# Designing an antibody Fv against a bacterial UPF0033 domain-containing protein

The target is a bacterial UPF0033 domain-containing protein, with this sequence: MRIDARGLSCPQPVLMTKKGVAESPNGVEVLVDNMTACNNVKKFLKNAGFNVTVEEVGDEEFLISSSK

The starting Fv, with heavy (HC) and light (LC) chains each numbered sequentially, is: VH: EVQLVESGAEVKKPGASVKVSCKASGYNFKIYDIHWVRQAPGQRLEWMGWIFPANARTKYSQKFQDRVTITRDTSASTAYMELSSLRSEDTAIYYCARTPPSGIIRGGGYGASGLDYWGQGTLVTVSS VL: QSALTQPASVSGSPGQSITISCTGTSSDVGYYNSVSWFQQHPGKAPKLMLYDVSKRPSGVSSRFSGSKSGNTASLTISGLQAEDEADYYCSSATSDEKYVFGGGTKLTVL

Predicted starting complex, target first:
């Protein structure tokens, strides 16, 4: 499951991610457009027990990938 | 302006492989899926698979999964589809197309739809 | 193999409205609002006419509209014009992140 959370303010990127992992327990991919959202989504997924990777895919755009 | 430009027509013998390229321009290649869709003469559109260029994750049609490989080169903004063990029924036009940036969840679960830009198609002819 | 079901052909006269159906299952058409419609003229690549059931890309006429009920989506073309004569395909995402097309419908404008 992929989630496009660009253009959203705190706490929406994390809330969308939380809802996404409930529907996709093996992990989600999240696209964000600022470092604050990136860090918050990454922290949430790590605390939820996922292996997390982050890639910068554009100017201040980040793809956060998660797996178990 | 968004463009997808495919490689030229190919003529192959049964049992060979073909690799078609799809060069993208005018958008951020990494964050749009590239789909491969074929159409045999006079036949329907047939979905083969997609790739997400940012991480190379793929999904394949069950029909093609044993013979198709979809790859990309992000530095060249180019996707590739390779079909092996060609048969005469693989004679078709092969299209690449992109899906818009992830509209997958906007308040509750839209699927990845809207192949908005298509390549011009690559004719692959498999003949004995 | 699990192509979405479309009628093989439909016809209408200039100025009339026609509807093309697209029937799938609860694992595709019925799963998300992910149905798209494509117009294909002979010798050309398909053109996206509708996505997410009823949304029109920029530049597509409001004569094209879409709806869905259960496992069946519909494309309606109002005010038929000669240029609307083409093949029309529906598509849907599937519950397992795959994709499927319909069998296609030939529209003839008489």
């Amino acid at each position: 499951m992929r989630i496009d959370a660009r253009g959203l303010s705190c706490p929406q990127p994390v809330l969308m991610t939380k809802k996404g992992v409930a529907e996709s327990p093996n992990g989600v991919e999240v696209l964000v457009d600022n470092m604050t959202a990136c860090n918050n989504v990454k922290k949430f997924l790590k605390n939820a027990g996922f292996n997390v990777t982050v890639e910068e895919v554009g100017d201040e755009e980040f793809l956060i990938s998660s797996s178990k | 302006e968004v463009q997808l430009v495919e490689s030229g027509a190919e003529v192959k013998k049964p049992g060979a492989s073909v690799k078609v390229s799809c060069k993208a321009s005018g958008y951020n290649f990494k964050i749009y899926d590239i789909h491969w869709v074929r159409q045999a003469p006079g036949q329907r559109l047939e979905w083969m698979g997609w790739i997400f260029p940012a991480n190379a994750r793929t999904k394949y049609s069950q029909k093609f999964q044993d013979r198709v490989t979809i790859t990309r080169d992000t530095s060249a903004s180019t996707a590739y589809m390779e079909l092996s063990s060609l048969r005469s029924e693989d004679t078709a036009i092969y299209y690449c197309a992109r899906t818009p940036p992830s509209g997958i969840i906007r308040g509750g679960g839209y699927g990845a739809s809207g192949l908005d830009y298509w390549g011009q198609g690559t004719l692959v002819t498999v003949s004995s | 193999q699990s192509a979405l079901t479309q009628p093989a052909s439909v016809s209408g006269s200039p100025g009339q409205s026609i509807t093309i159906s697209c029937t799938g299952t609860s694992s595709d058409v019925g799963y998300y609002n992910s149905v798209s419609w494509f117009q294909q003229h002979p010798g050309k690549a398909p053109k996206l006419m509708l996505y997410d059931v009823s949304k029109r890309p920029s530049g597509v006429s409001s004569r094209f509209s879409g709806s869905k009920s259960g496992n069946t989506a519909s494309l309606t073309i109002s005010g038929l014009q000669a240029e609307d004569e083409a093949d029309y395909y529906c598509s849907s995402a599937t519950s397992d992140e795959k994709y499927v097309f319909g069998g296609g419908t030939k529209l003839t404008v008489l």

Every structure and outcome here is a computed prediction, and none comes from an experiment.

## Step 1: CDR-H2 and CDR-L1

With HC A54→E, N55→D and R57→S plus LC Y32→F, predicted binding is much weaker, and the starting design remains the parent sequence.

The model cannot place the variant reliably. In the parent, HC N55 hydrogen-bonds to target E29, HC R57 forms a salt bridge with it, and HC A54 lies near target E55. Adding acids and removing an arginine beside these glutamates plausibly causes repulsion. LC Y32 only grazes target M1 and E23.

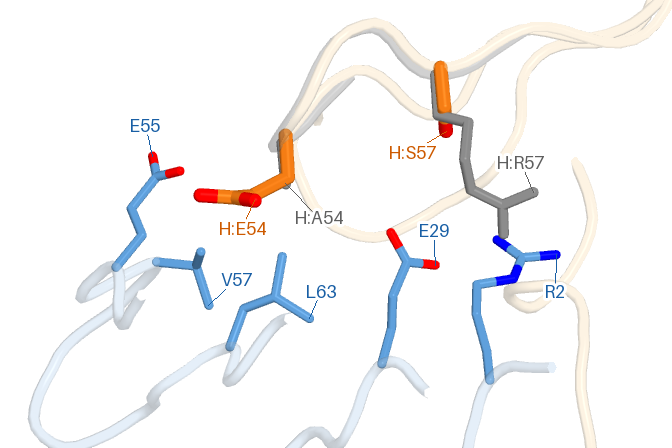
HC R57→S and A54→E overlaid on the parent pose near target R2, E29 and E55, with old side chains gray, new ones orange and target residues blue. In every panel, a dashed line is a polar contact in that particular model; the discussion ignores those that don't recur across predictions.

## Step 2: CDR-H1

HC D33→E is predicted to stabilize the complex, and the variant becomes the parent sequence.

Both acids form a salt bridge with target R2, but glutamate also packs against it, probably thanks to its extra methylene. The gain comes even though HC K30 loses its salt bridge to target E55 and HC I105 its packing on target M1.

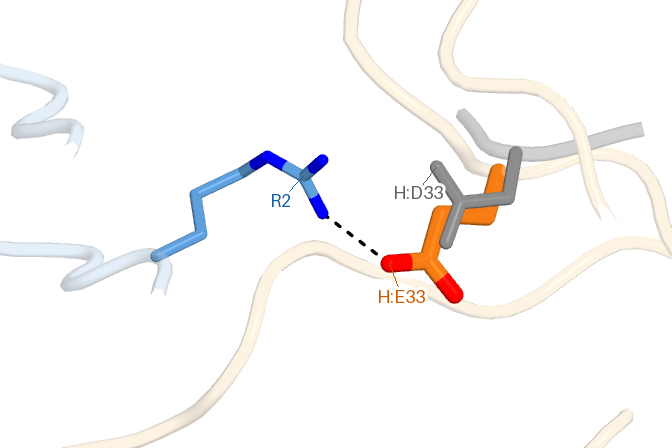
HC D33→E beside target R2.

## Step 3: CDR-H1 and CDR-H3

HC I31→M with I104→V is expected to give a weaker binder, so the parent sequence stays.

Methionine covers target L31 and V57 as isoleucine does. HC V104 packs on target M1 and makes a backbone hydrogen bond with target R2, whereas isoleucine only brushes target D4. HC K30 trades packing on target V57 for the salt bridge to target E55. These contacts do not readily explain the decline.

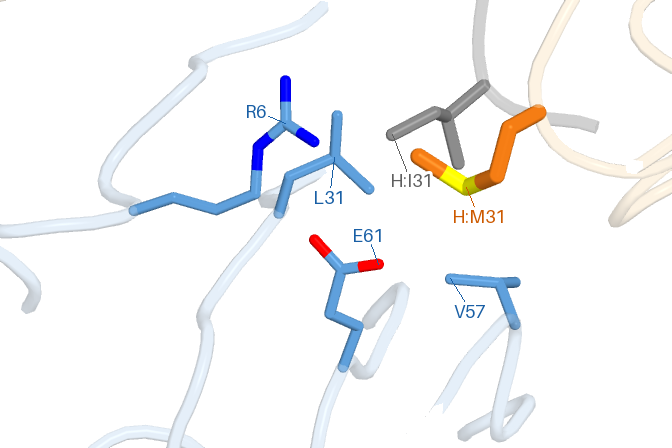
HC I31→M among target R6, L31, V57 and E61.

## Step 4: CDR-H2 and CDR-H3

After HC W50→F and Y110→R, the modelled interface deteriorates sharply, and both mutations are dropped.

HC Y110 packs on target M1 and E23, while arginine merely skims target D4 and M16. The smaller ring at HC 50 loses a faint contact with target R2. Lost aromatic packing may be the cost, and the return of the salt bridge from HC K30 to target E55 does not offset it.

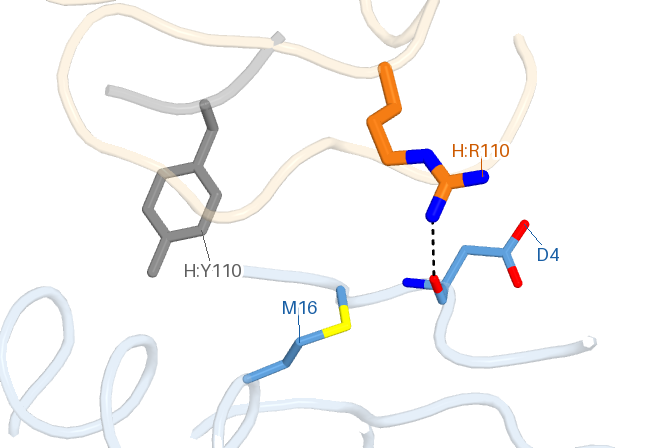
HC Y110→R near target D4 and M16, with the parent overlaid on the new pose.

## Step 5: CDR-H1 and CDR-H3

HC F29→T and G103→S make the Fv more likely to bind, by the model, and both enter the parent sequence.

HC 29 has no lasting target contact before or after. Serine at HC 103 lightly touches target R2, I3, D4 and M16, where glycine makes no stable contact. Such thin contacts explain little, and either mutation might act through loop shape.

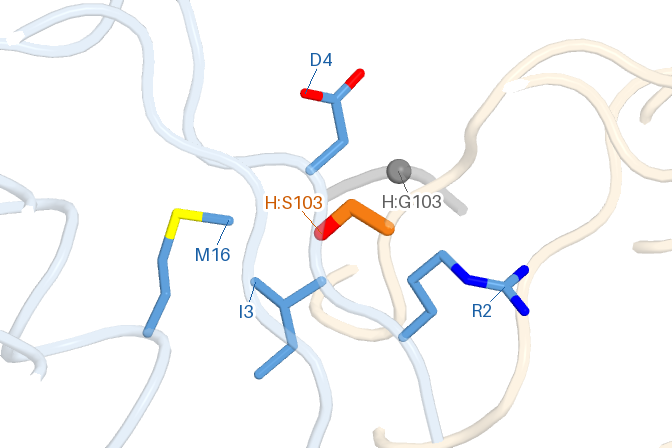
HC G103→S near target R2, I3, D4 and M16.

## Step 6: CDR-H1 and CDR-H3

Together, HC E33→L, I104→W, I105→T and Y110→T are predicted to destabilize the complex severely. None is kept.

Leucine at HC 33 still packs on target R2 but cannot pair with its charge, a likely penalty. HC W104 gains packing on target M1, HC T105 loses a glancing contact with target M16, and HC 110 has no steady partner in either model. HC N55 also stops packing on target L63.

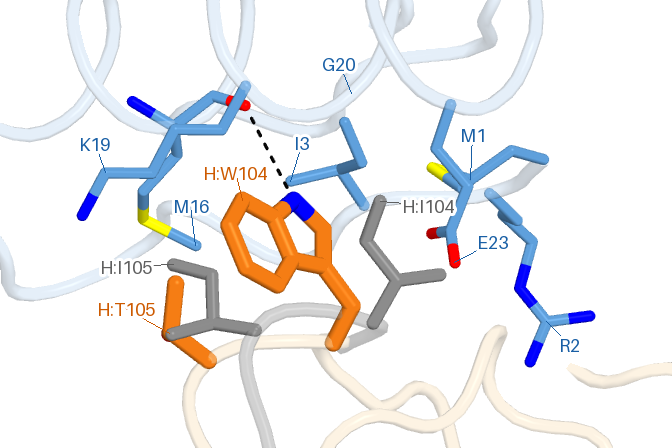
HC I104→W and I105→T near target M1, R2, M16 and E23.

## Step 7: CDR-H1 and CDR-H3

The variant with HC I31→V, P101→F, I104→Y and L115→A is expected to be a far weaker binder, leaving the parent sequence unchanged.

HC F101 extends proline's packing on target D4 and L31 to target R2, I3 and L63. HC Y104 turns a light touch on target R2 into packing and a backbone hydrogen bond. HC V31 retains target L31 and V57, and HC 115 stays out of contact. However, HC F52 no longer packs on target R2. The new rings may crowd the site, or the loop may need proline's rigidity.

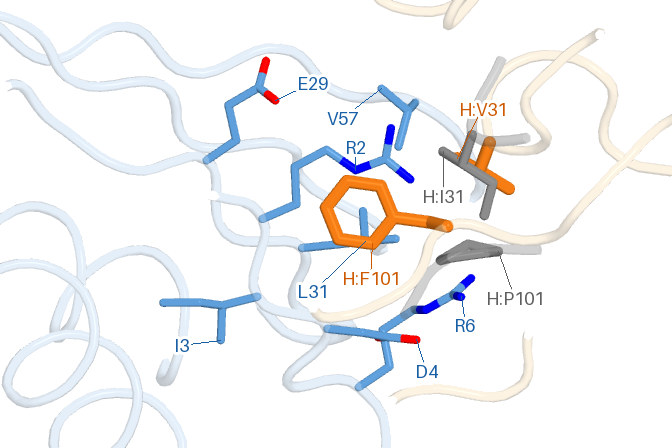
HC P101→F and I31→V near target R2, D4, L31 and V57.

## Step 8: CDR-H3

Predicted binding is weaker with HC A112→E, which is discarded.

Neither residue makes a steady contact with the target, so any cause is probably indirect. The added charge could disturb the loop or be disfavored near an acid-rich surface.

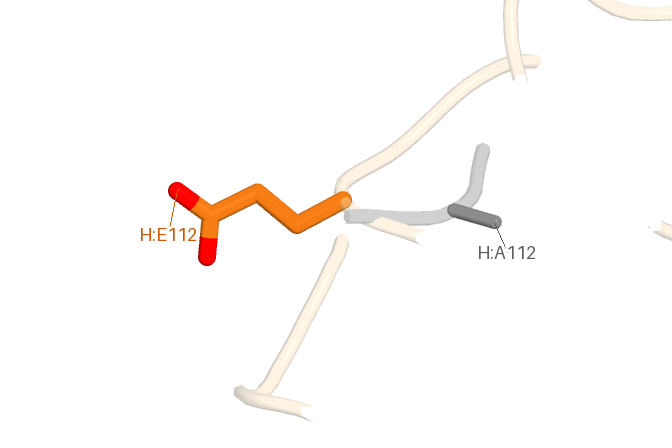
HC A112→E, with no target residue close enough to draw.

## Step 9: CDR-H3

The modelled interface improves with HC S103→G, G109→R, G114→S and L115→S. This becomes the parent sequence, undoing the earlier mutation at HC 103.

The pose shifts. HC 109, previously out of contact, hydrogen-bonds through its backbone to target D4. HC R106 gains packing on target M1 and a backbone hydrogen bond with target R2, and HC N55 bonds to target S65. HC P101 leaves target D4 and L31, while HC 103, 114 and 115 have no steady contacts. Backbone pairing with the target's first strand may drive the gain, but no single mutation can be credited.

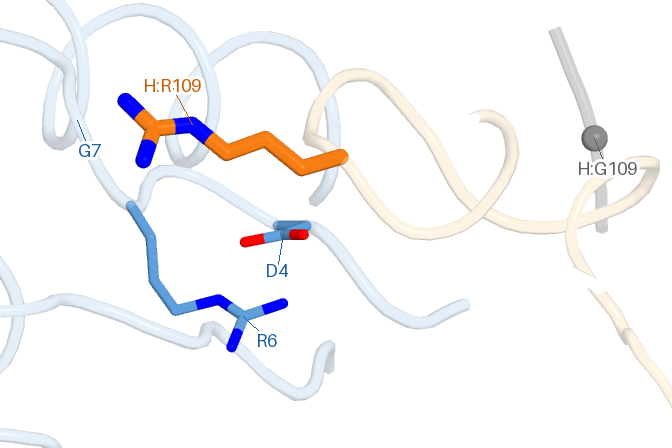
HC G109→R near target D4, R6 and G7, with the parent overlaid on the new pose.

## Step 10: The three heavy-chain loops

HC N28→D, F52→V, R109→D and Y110→A leave the Fv far less likely to bind, by the model, and are set aside.

No dependable pose emerges. In the parent, HC N28 bonds to the backbone of target V57, HC F52 packs on target R2 and L63, and HC Y110 covers target D4 and L31. The mutations remove both rings and a side-chain hydrogen-bond donor. They also put an acid at HC 109, whose backbone bonds to target D4, inviting repulsion.

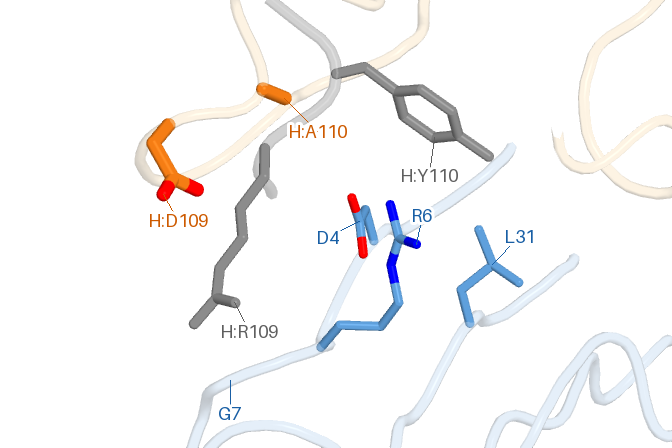
HC R109→D and Y110→A overlaid on the parent pose near target D4, R6, G7 and L31.

## Step 11: CDR-H1 and CDR-H3

With HC I31→V and G108→N, predicted binding falls steeply, so the parent sequence is retained.

HC V31 keeps the packing on target V57 and adds target L31, but HC N108 loses glycine's backbone hydrogen bond with target D4. The pose moves, and HC R106 gives up its packing on target M1 and its backbone bond with target R2. New contacts, including HC Y110 on target M16, evidently do not compensate.

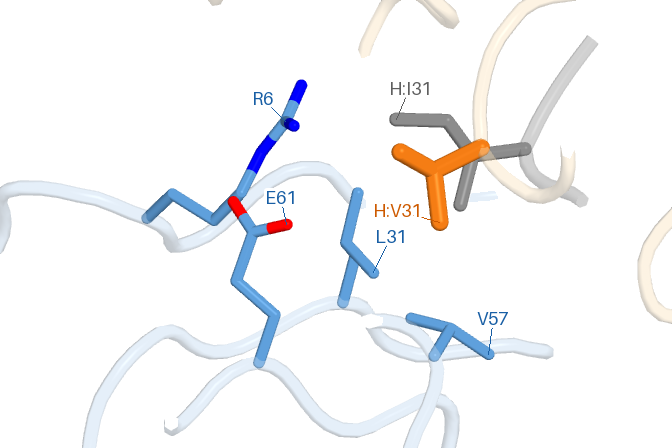
HC I31→V among target R6, L31, V57 and E61.

## Step 12: CDR-H2, CDR-H3 and CDR-L3

Combining HC R57→Y, I105→L and G107→S with LC E97→D is predicted to destabilize the complex greatly. All are dropped.

The variant has no trustworthy pose. Tyrosine cannot reproduce HC R57's salt bridge to target E29, and a shorter acid at LC 97 may not reach the backbone of target M1. The other mutations could disturb HC I105's packing on target R2 and the loop at HC G107, which grazes target D4 and M16.

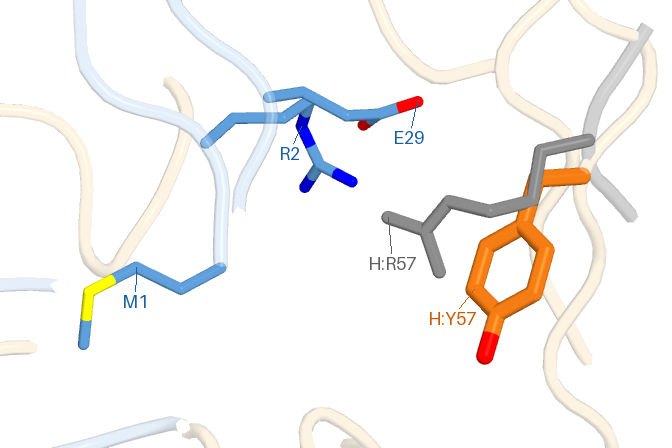
HC R57→Y near target M1, R2 and E29.

## Step 13: CDR-H3

HC G108→N alone is expected to make a much weaker binder, and the parent sequence stands.

The backbone bond from HC 108 to target D4 disappears and the pose shifts. HC R106 loses its packing on target M1 and its backbone bonds with target R2 and D4. Glycine probably permits a tight approach or backbone angles that asparagine does not. This mutation could therefore account for step 11 by itself.

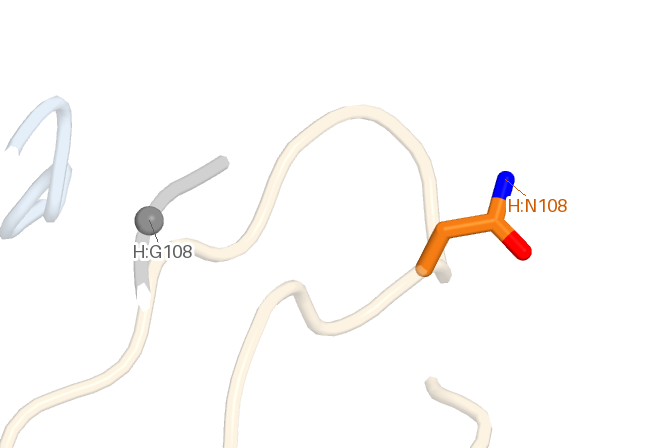
HC G108→N with the parent overlaid on the new pose and no target residue close enough to draw.

## Step 14: CDR-H1 and CDR-H2

Under HC I31→F and A54→E, the modelled interface deteriorates badly, and neither is kept.

The model settles on no reliable pose. Phenylalanine may be too bulky where HC I31 packs on target V57. HC A54 lies lightly against target E55, V57 and L63, where glutamate would meet like charge and nonpolar surface. This echoes step 1, though HC A54→E is never tested alone.

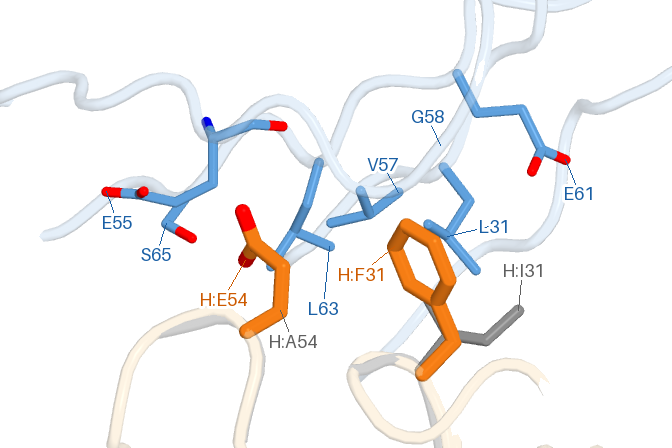
HC I31→F and A54→E overlaid on the parent pose near target L31, E55, V57 and L63.

## Step 15: CDR-H2 and CDR-H3

HC F52→W, N55→F, I105→Y and R106→W make binding much less likely, by the model, so the parent sequence is unchanged.

The variant cannot be placed with confidence. Aromatic replacements cannot supply HC N55's hydrogen bonds to target E29 and S65, or HC R106's salt bridge to target E23. Larger side chains at HC 52 and 105 may also crowd target R2, on which both parent residues pack.

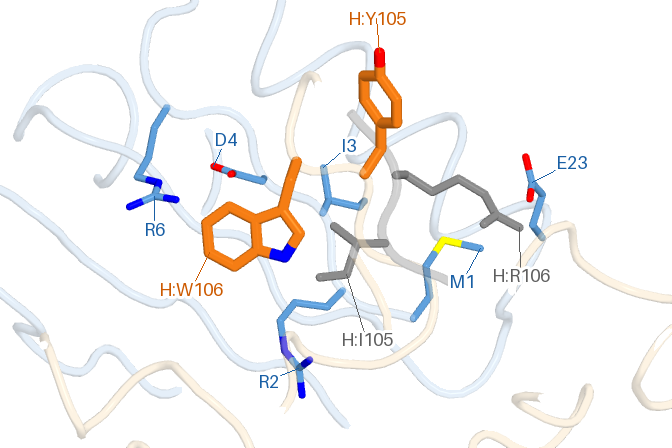
HC R106→W and I105→Y overlaid on the parent pose near target M1, R2, I3, D4 and E23.

## The final design

The best design comes from step 9 and carries HC F29→T, D33→E, G109→R, G114→S and L115→S. Its interface is modelled with confidence, and its predicted binding is much stronger than the starting design's.

Its sequence is: VH: EVQLVESGAEVKKPGASVKVSCKASGYNTKIYEIHWVRQAPGQRLEWMGWIFPANARTKYSQKFQDRVTITRDTSASTAYMELSSLRSEDTAIYYCARTPPSGIIRGGRYGASSSDYWGQGTLVTVSS VL: QSALTQPASVSGSPGQSITISCTGTSSDVGYYNSVSWFQQHPGKAPKLMLYDVSKRPSGVSSRFSGSKSGNTASLTISGLQAEDEADYYCSSATSDEKYVFGGGTKLTVL

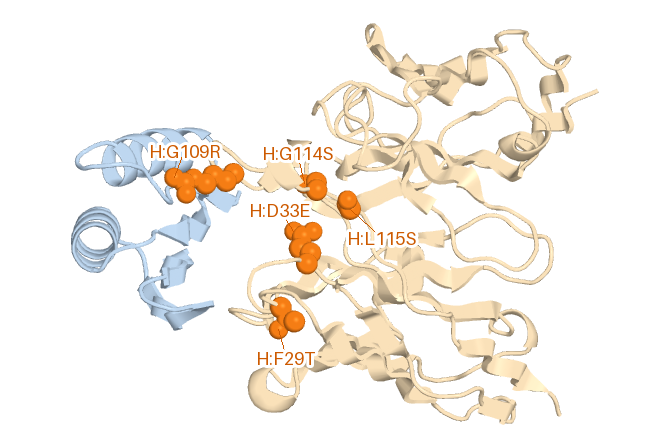
The final complex, with the target pale blue, the binder pale orange and side chains that differ from the start as orange spheres.

## What the target wants from a binder

The predictions favor a binder that grips the target's N-terminal segment, M1 to D4. Single mutations give the clearest evidence: glutamate is preferred to aspartate at HC 33, against target R2, and glycine to asparagine at HC 108, against target D4. HC R106 and R109 and LC E97 add hydrogen bonds along this segment, and HC R106 also pairs with target E23.

Support for the other positions comes from the modelled contacts and from grouped mutations. Target E29 suits a hydrogen-bond donor at HC 55 and a positive charge at HC 57, while HC N28 bonds to the backbone of target V57. Packing comes from aliphatic HC I31 on target V57 and HC I105 on target R2, and from aromatic HC F52 on target R2 and L63 and HC Y110 on target D4 and L31.

The predictions disfavor glutamate at HC 112 and, less certainly, acids at HC 54, 55 and 109 near the target's own carboxylates. They also argue against crowding the interface with new aromatic rings or trading the backbone pairing of CDR-H3 for extra side-chain contacts.